# Editing a minibinder against a Georgenia Hpt domain-containing protein

Target, an Hpt domain-containing protein from Georgenia: MLSELLQERTTVARIVHEVETSAGRAQVSEVLLDPAPLRALVDDLGLEVAQVFVQRFVHQLPFRVDQLRLAVRAGDAEREYDAAHSLASASSMVGARALSWIALDWATAAVTGRRTPGLAGLVRLRRVASETLAILGGDPS

Starting minibinder, 77 residues: DEERRVRLLERLYYTTVTFSPLGGGGEFLQLILEKMRERSDDPDYAEEISRIQAEVEEKDEEEIEDFFDEIIDRLSR

Structure prediction before any mutation:
Amino acid sequence: MLSELLQERTTVARIVHEVETSAGRAQVSEVLLDPAPLRALVDDLGLEVAQVFVQRFVHQLPFRVDQLRLAVRAGDAEREYDAAHSLASASSMVGARALSWIALDWATAAVTGRRTPGLAGLVRLRRVASETLAILGGDPS
Amino acid sequence: DEERRVRLLERLYYTTVTFSPLGGGGEFLQLILEKMRERSDDPDYAEEISRIQAEVEEKDEEEIEDFFDEIIDRLSR
Repeated sequence: MLSELLQERTTVARIVHEVETSAGRAQVSEVLLDPAPLRALVDDLGLEVAQVFVQRFVHQLPFRVDQLRLAVRAGDAEREYDAAHSLASASSMVGARALSWIALDWATAAVTGRRTPGLAGLVRLRRVASETLAILGGDPS
Repeated sequence: DEERRVRLLERLYYTTVTFSPLGGGGEFLQLILEKMRERSDDPDYAEEISRIQAEVEEKDEEEIEDFFDEIIDRLSR
């Protein structure tokens, strides 16, 4: 219990603890990552499943962002919806709240035939994705 | 218990569909199934999970993708 929280470098327990203990320091961290979805996953299926889930999300996130970029460049609204919706779903499941909202808003625009954020919107999305990766993975950039 | 079963099945569905196609999906599916089996109070349900795990073990990633709807159907009964 206590030792799990103190052994937090690559585990879901560390991520949840870091977000929760940062509440006064990092209001930004609460916006970027909501700990409730991961905590619920741990409660239901255990820490090991949640850890693998986060690892897969982190590994796949650059690919998902790139799929959205390619759809935008192709001018293909259906691909743009599919990529944005896929990103929103995965982000929601890990509790990547800021990223999930950006992606969902993007998917909604695409499916309703409205102008999506486009290439300019990718600047913000990539920044939020990078910040999310830093919290979840503790590292790459 | 029944709500727990439905909730765990929902977790299997969304987790696997979201991430299964990108390599190692079969291993992740097996891990989820194992945890569901461990948490089951119903020995008939746990046995069905075990049978599914054995079937998944014999399949490659593409065959697992084709099998996934059947897994959900069997575990939702």

The target site is mostly helical. Hydrophobic L41, L45, V49, V52, F53 and M93 lie between acidic D44 and E48 and a polar region around R56, Q60 and R64. The binder meets it with two helices and their connecting loop.

Nothing here is measured in a lab: structures and outcomes alike are computed predictions. Each mutant is made from, and compared with, the best design so far, called the baseline. All edits are in the binder.

## T15Y and F19Y

T15, in helix 1, rests on target F53, and loop residue F19 on target F53, R56, F57 and Q60. What would you anticipate from tyrosine at both?

A decline in predicted binding. Y15 hydrogen-bonds to target R56, while Y19 leaves F53 and lies against target Q60, R64 and A90. The two rings may compete for space.

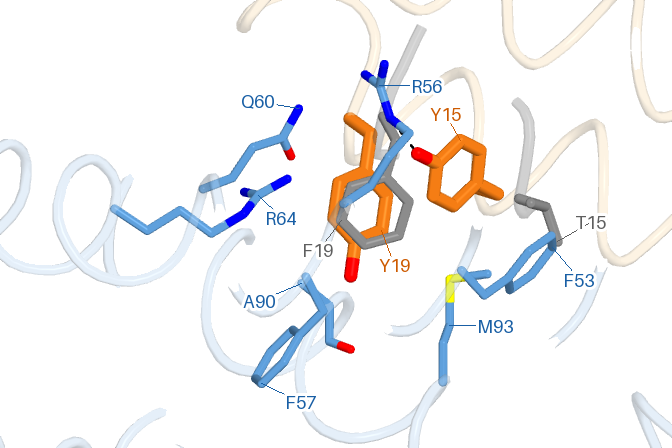
T15Y and F19Y near target F53, R56 and Q60, with old side chains gray, new ones orange and target residues blue. These views use one predicted model apiece and draw its polar contacts as dashes; the description keeps to bonds found in a majority of the models.

## I32E and R39K

In helix 2, I32 and R39 both touch target L45, and R39 hydrogen-bonds to the target's D44 backbone. Is this mutant affinity-enhancing, affinity-reducing or neutral?

Strongly affinity-reducing, by prediction. No reliable pose emerges. Placing a charge against hydrophobic L45 is a plausible cost, though neither edit is tested alone.

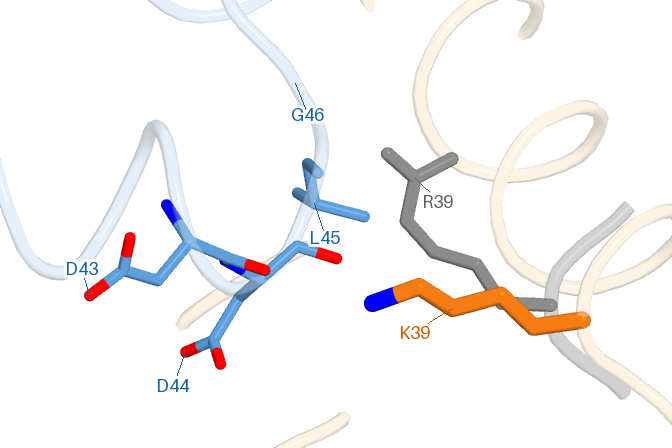
R39K, overlaid on the earlier pose, near target D44 and L45.

## Y14N, T15S and G24Y

Y14 and T15 in helix 1 touch target M93 and F53 respectively, and the loop backbone at G24 hydrogen-bonds to target R56. Do these edits reduce binding?

Yes, predicted binding falls. S15 still reaches F53, but N14 only grazes M93 and Y24 loses the hydrogen bond. Thinner packing and a less flexible loop may both contribute.

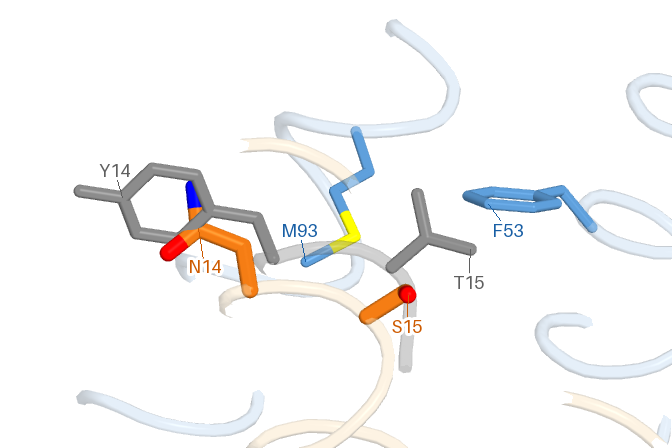
Y14N and T15S beside target F53 and M93.

## L22I, L31I and R39K

Loop residue L22 touches target Q60. In helix 2, L31 covers target E48, V49 and V52, and R39 holds target D44 and L45. Would ordering this mutant give me a better binder?

Yes, a far better one is predicted, and it becomes the baseline. I22 meets target R56, H59 and Q60, I31 keeps only E48, and K39 stays on D44 and L45 without arginine's hydrogen bond. The pose shifts, with binder R4 replacing R7 in a salt bridge to D44. The gain may come from this reseating, and no single edit can be credited.

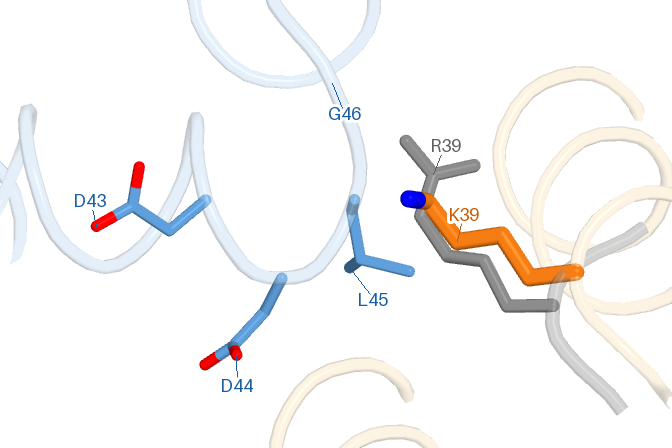
R39K beside target D44 and L45.

## R4N, G24Y and I31K

R4 in helix 1 pairs with target D44, G24's backbone bonds to target R56, and I31 touches target E48. How does complex formation respond to these edits?

It is predicted to be strongly disfavoured. There is no trustworthy pose to inspect, but losing a salt bridge and a flexible glycine together could loosen both ends of the interface.

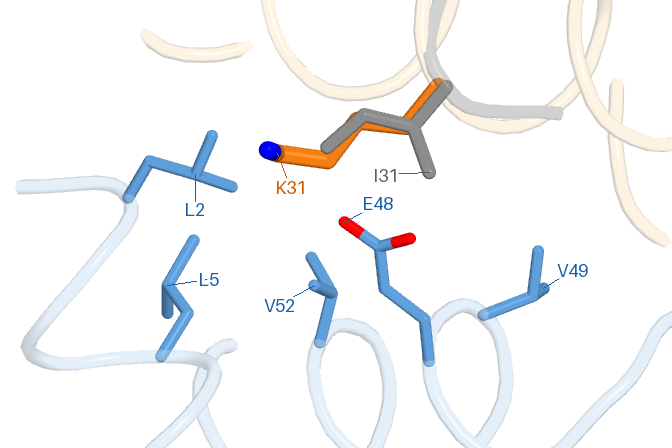
I31K, overlaid on the earlier pose, near target E48, V49 and V52.

## F19N and I22E

F19 now lies on target Q67, D82, A83 and S86, and I22 on target R56, H59 and Q60. Does binding get worse or better with this pair?

Most likely neither, by prediction, so the baseline stays. N19 brushes target F63 and E22 keeps only H59. This largely polar surface may not need hydrophobic partners.

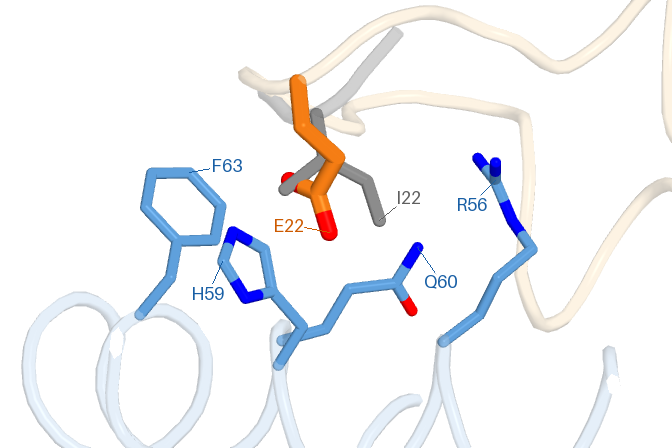
I22E near target R56, H59, Q60 and F63.

## L12A, G25F and K39R

L12 in helix 1 nestles among target L41, F53 and M93. G25, starting helix 2, skims target R56, and K39 touches target D44 and L45. What would you expect from these edits?

A large decline in predicted binding. A12 retains only F53, F25 finds no lasting partner, and R39 packs much as lysine does. Underfilling the hydrophobic patch is a likely contributor.

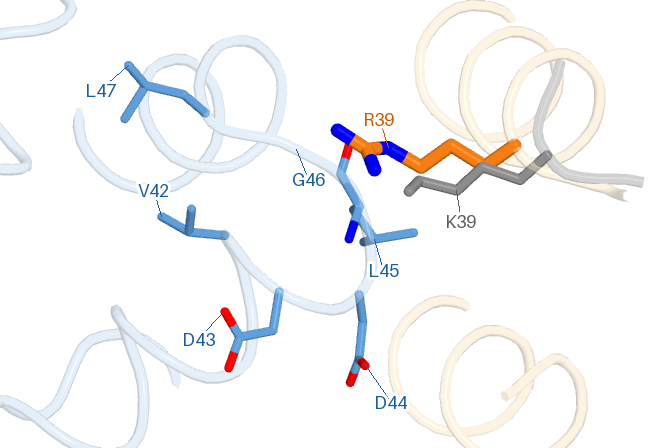
K39R near target D43, D44 and L45.

## E27Y, F28W and I31M

In helix 2, E27 has no consistent target contact, F28 sits on target V49, V52, F53 and R56, and I31 touches target E48. How would you classify this mutant's effect on affinity?

As a predicted reduction. W28 keeps the same partners, M31 moves to V49 and V52, and Y27 stays unengaged. The binder's loop loses contacts with target Q60, D82 and A83, perhaps because the added bulk nudges it away.

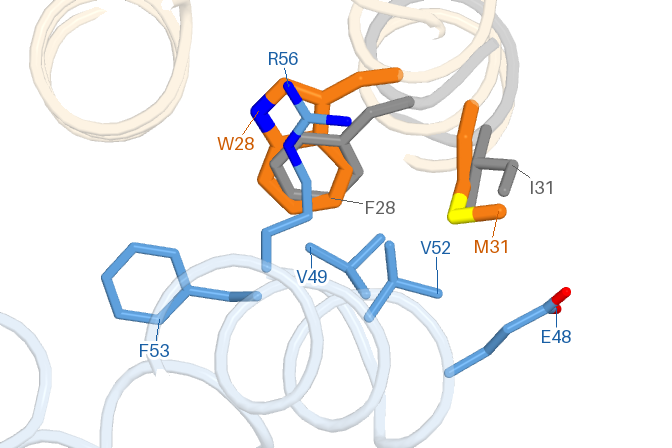
F28W and I31M against target V49, V52, F53 and R56.

## L12F, I31M and K35A

L12 contacts target L41, F53 and M93, and I31 touches target E48. K35, in helix 2, forms a salt bridge with E48 and leans on target V49. Does this mutant reduce binding?

Yes, modelled binding drops sharply. F12 and M31 gain hydrophobic neighbours, while A35 touches only target L45. The missing salt bridge, or crowding by the new ring, may outweigh the extra packing.

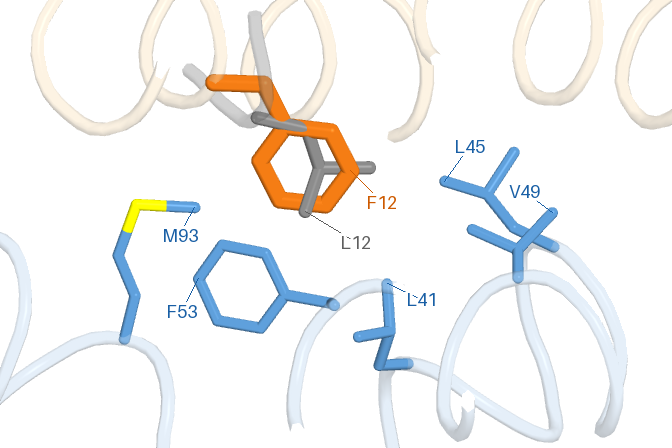
L12F among target L41, L45, F53 and M93.

## P21Y, E27N and K35W

Loop residue P21 rests on target F63, E27 has no stable partner, and K35 pairs with target E48. Would this mutant be a better binder to order?

No, it is predicted to be far worse, and it cannot be placed with confidence. Losing proline's rigidity or lysine's charge could be responsible.

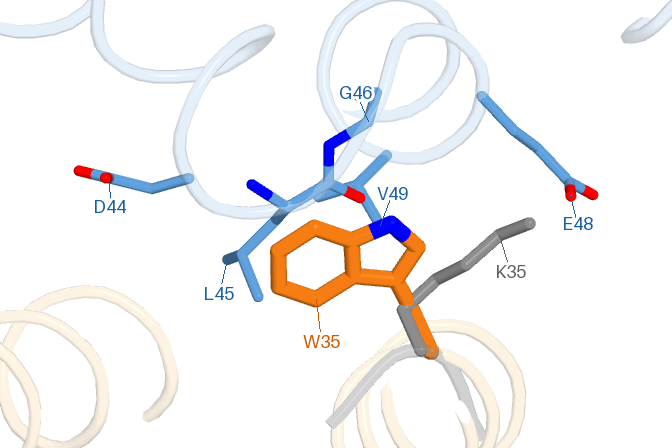
K35W, overlaid on the earlier pose, near target L45, E48 and V49.

## R11L and I31Y

R11 in helix 1 lies against target M93, and I31 against target E48. What do you predict for complex formation with these edits?

It is computed to be heavily disfavoured. L11 moves to target L41 and F53, and Y31 to target V49 and V52, while binder I32 loses V49. Tyrosine may displace its neighbour, but the contacts do not readily explain so large a drop.

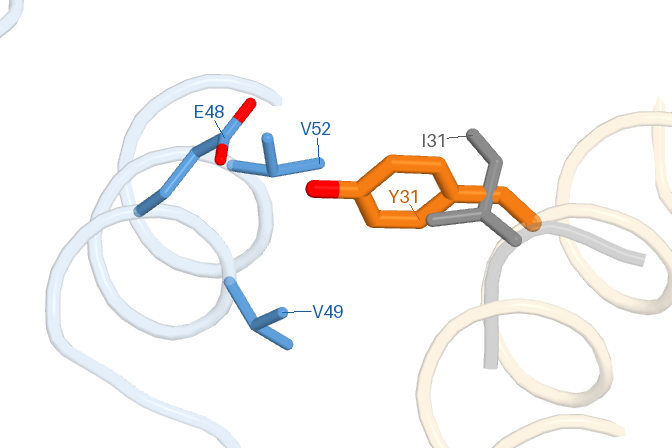
I31Y near target E48, V49 and V52, with the old binder overlaid on the new pose.

## T16D and F19N

T16, late in helix 1, touches target F53 and R56, with backbone hydrogen bonds to target R56 and Q60. F19 covers target Q67, D82, A83 and S86. Can you tell me whether these edits make binding worse or better?

Better, the prediction says, and this mutant becomes the baseline. D16 forms a salt bridge with R56 and hydrogen-bonds to Q60, while N19 hydrogen-bonds to Q67 and the D82 backbone. Since F19N with I22E is neutral, the new charge pair is a plausible cause, though T16D is not isolated.

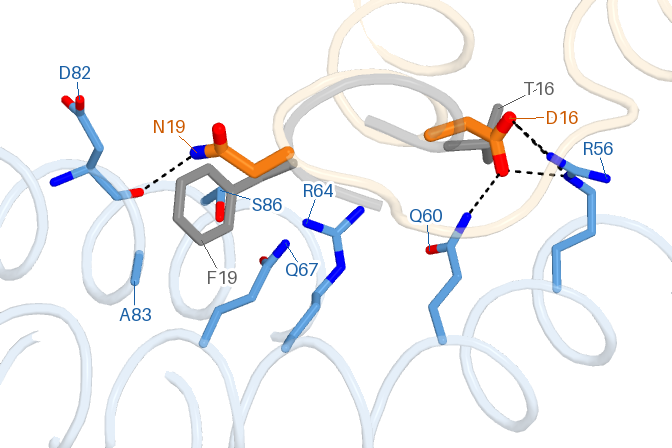
T16D and F19N near target R56, Q60, Q67 and D82.

## T15A, I22E and I31L

T15 touches target F53, A90 and M93, with a backbone hydrogen bond to target R64. I22 meets target H59 and Q60, and I31 target E48 and V52. What outcome would you anticipate?

Essentially no change in predicted binding, so the edits are not kept. A15 loses M93 but retains the backbone bond, E22 loses H59, and L31 adds target V49. Small losses and gains may cancel.

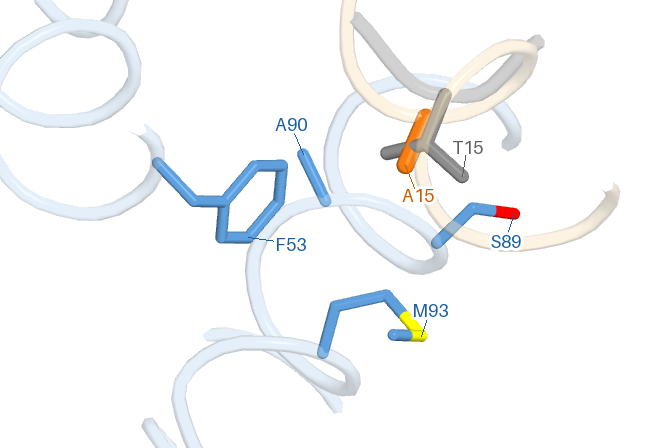
T15A beside target F53, A90 and M93.

## D16W, G24Y and F28G

D16 holds target R56 and Q60, G24 grazes R56, and F28 covers target V52, F53 and R56. Does this mutant enhance affinity, reduce it or leave it alone?

It greatly reduces predicted affinity, leaving no dependable pose. Removing a salt bridge and a central aromatic ring together probably costs too much.

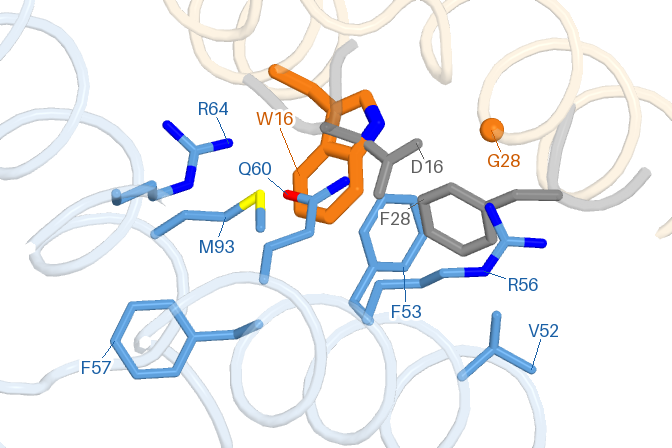
D16W and F28G, overlaid on the earlier pose, near target V52, F53, R56 and Q60.

## T15A and K39R

T15 sits on target F53, A90 and M93, and K39 on target D44 and L45. Do these edits weaken binding?

No, predicted binding holds, and the baseline is unchanged. A15 keeps its backbone bond to target R64, and R39 hydrogen-bonds to the backbone of target D43 and D44. Those added bonds may be worth little where water can compete.

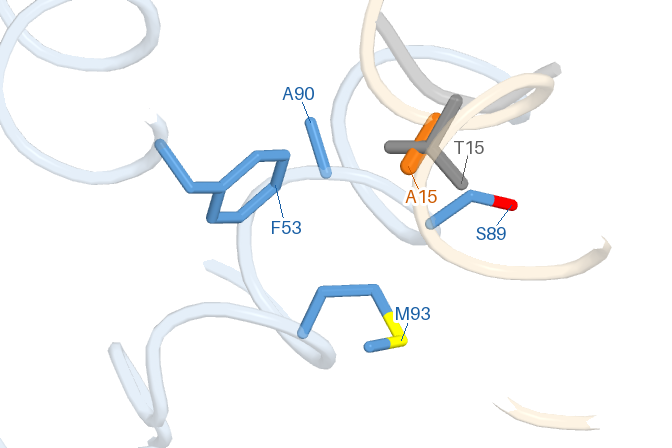
T15A near target F53, S89, A90 and M93.

## D16E and F28V

D16 pairs with target R56 and bonds to target Q60, while F28 spans target V52, F53 and R56. Would ordering this pair improve on my binder?

No, a much worse binder is expected. E16 keeps the salt bridge but loses the Q60 bonds, V28 misses V52, and binder T15 lets go of target F53 and R64. Side-chain size seems to matter even when charge and hydrophobic character are preserved.

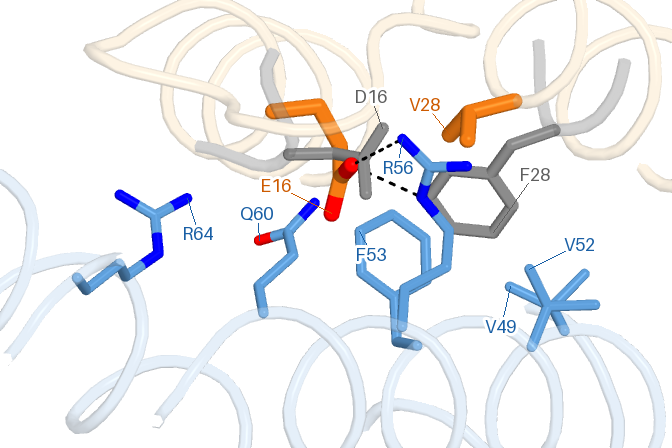
D16E and F28V near target V52, F53, R56 and Q60.

## T15A and I22E

T15 contacts target F53, A90 and M93, and I22 contacts target H59 and Q60. What happens to complex formation with these edits?

It is predicted to be essentially unaffected, and the baseline stands. A15 again gives up M93 but keeps its backbone bond to target R64, while E22 reaches both H59 and Q60. Neither original side chain appears essential.

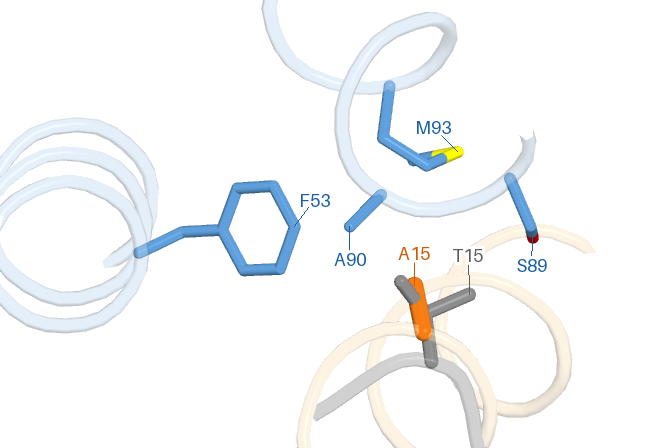
T15A with target F53, A90 and M93.

## What does this target want from a binder?

The best design carries L22I, L31I and R39K, followed by T16D and F19N. It is predicted to bind far better than the start, with a confidently modelled interface.

Final sequence: DEERRVRLLERLYYTDVTNSPIGGGGEFLQIILEKMREKSDDPDYAEEISRIQAEVEEKDEEEIEDFFDEIIDRLSR

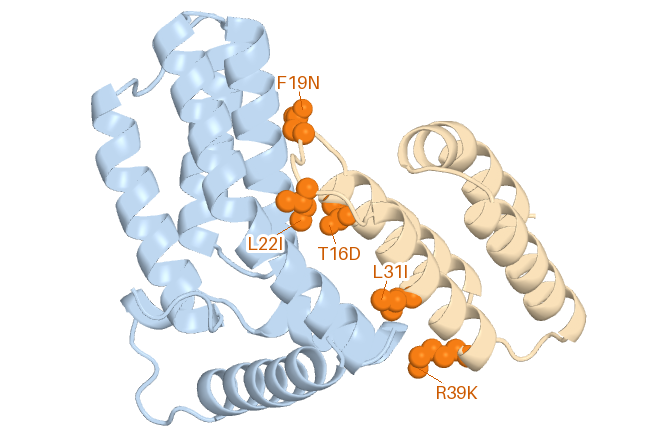
The final complex, with the target pale blue, the binder pale orange and side chains that differ from the start as orange spheres.

Every mutant combines edits, so lessons about single positions are inferences. The predictions favour a closely fitted hydrophobic centre, with binder L8, L12, F28 and I32 covering target L41, L45, V49, V52, F53 and M93. Mutants that shrink or enlarge L12 or F28 all fare worse. At binder position 31, isoleucine and leucine look interchangeable in the final background, whereas mutants carrying methionine, tyrosine or lysine lose ground.

Around that centre, the predictions favour complementary charges: binder R4 with target D44, binder K35 with target E48, and a short aspartate at binder position 16 that engages both target R56 and Q60. Binder position 15 accepts threonine or alanine, 19 suits asparagine, 22 tolerates glutamate, and 39 takes lysine or arginine. The predictions argue against a charge at binder position 32, bulky rings in place of binder P21, G24 or G25, and trading a salt bridge for more hydrophobic contact.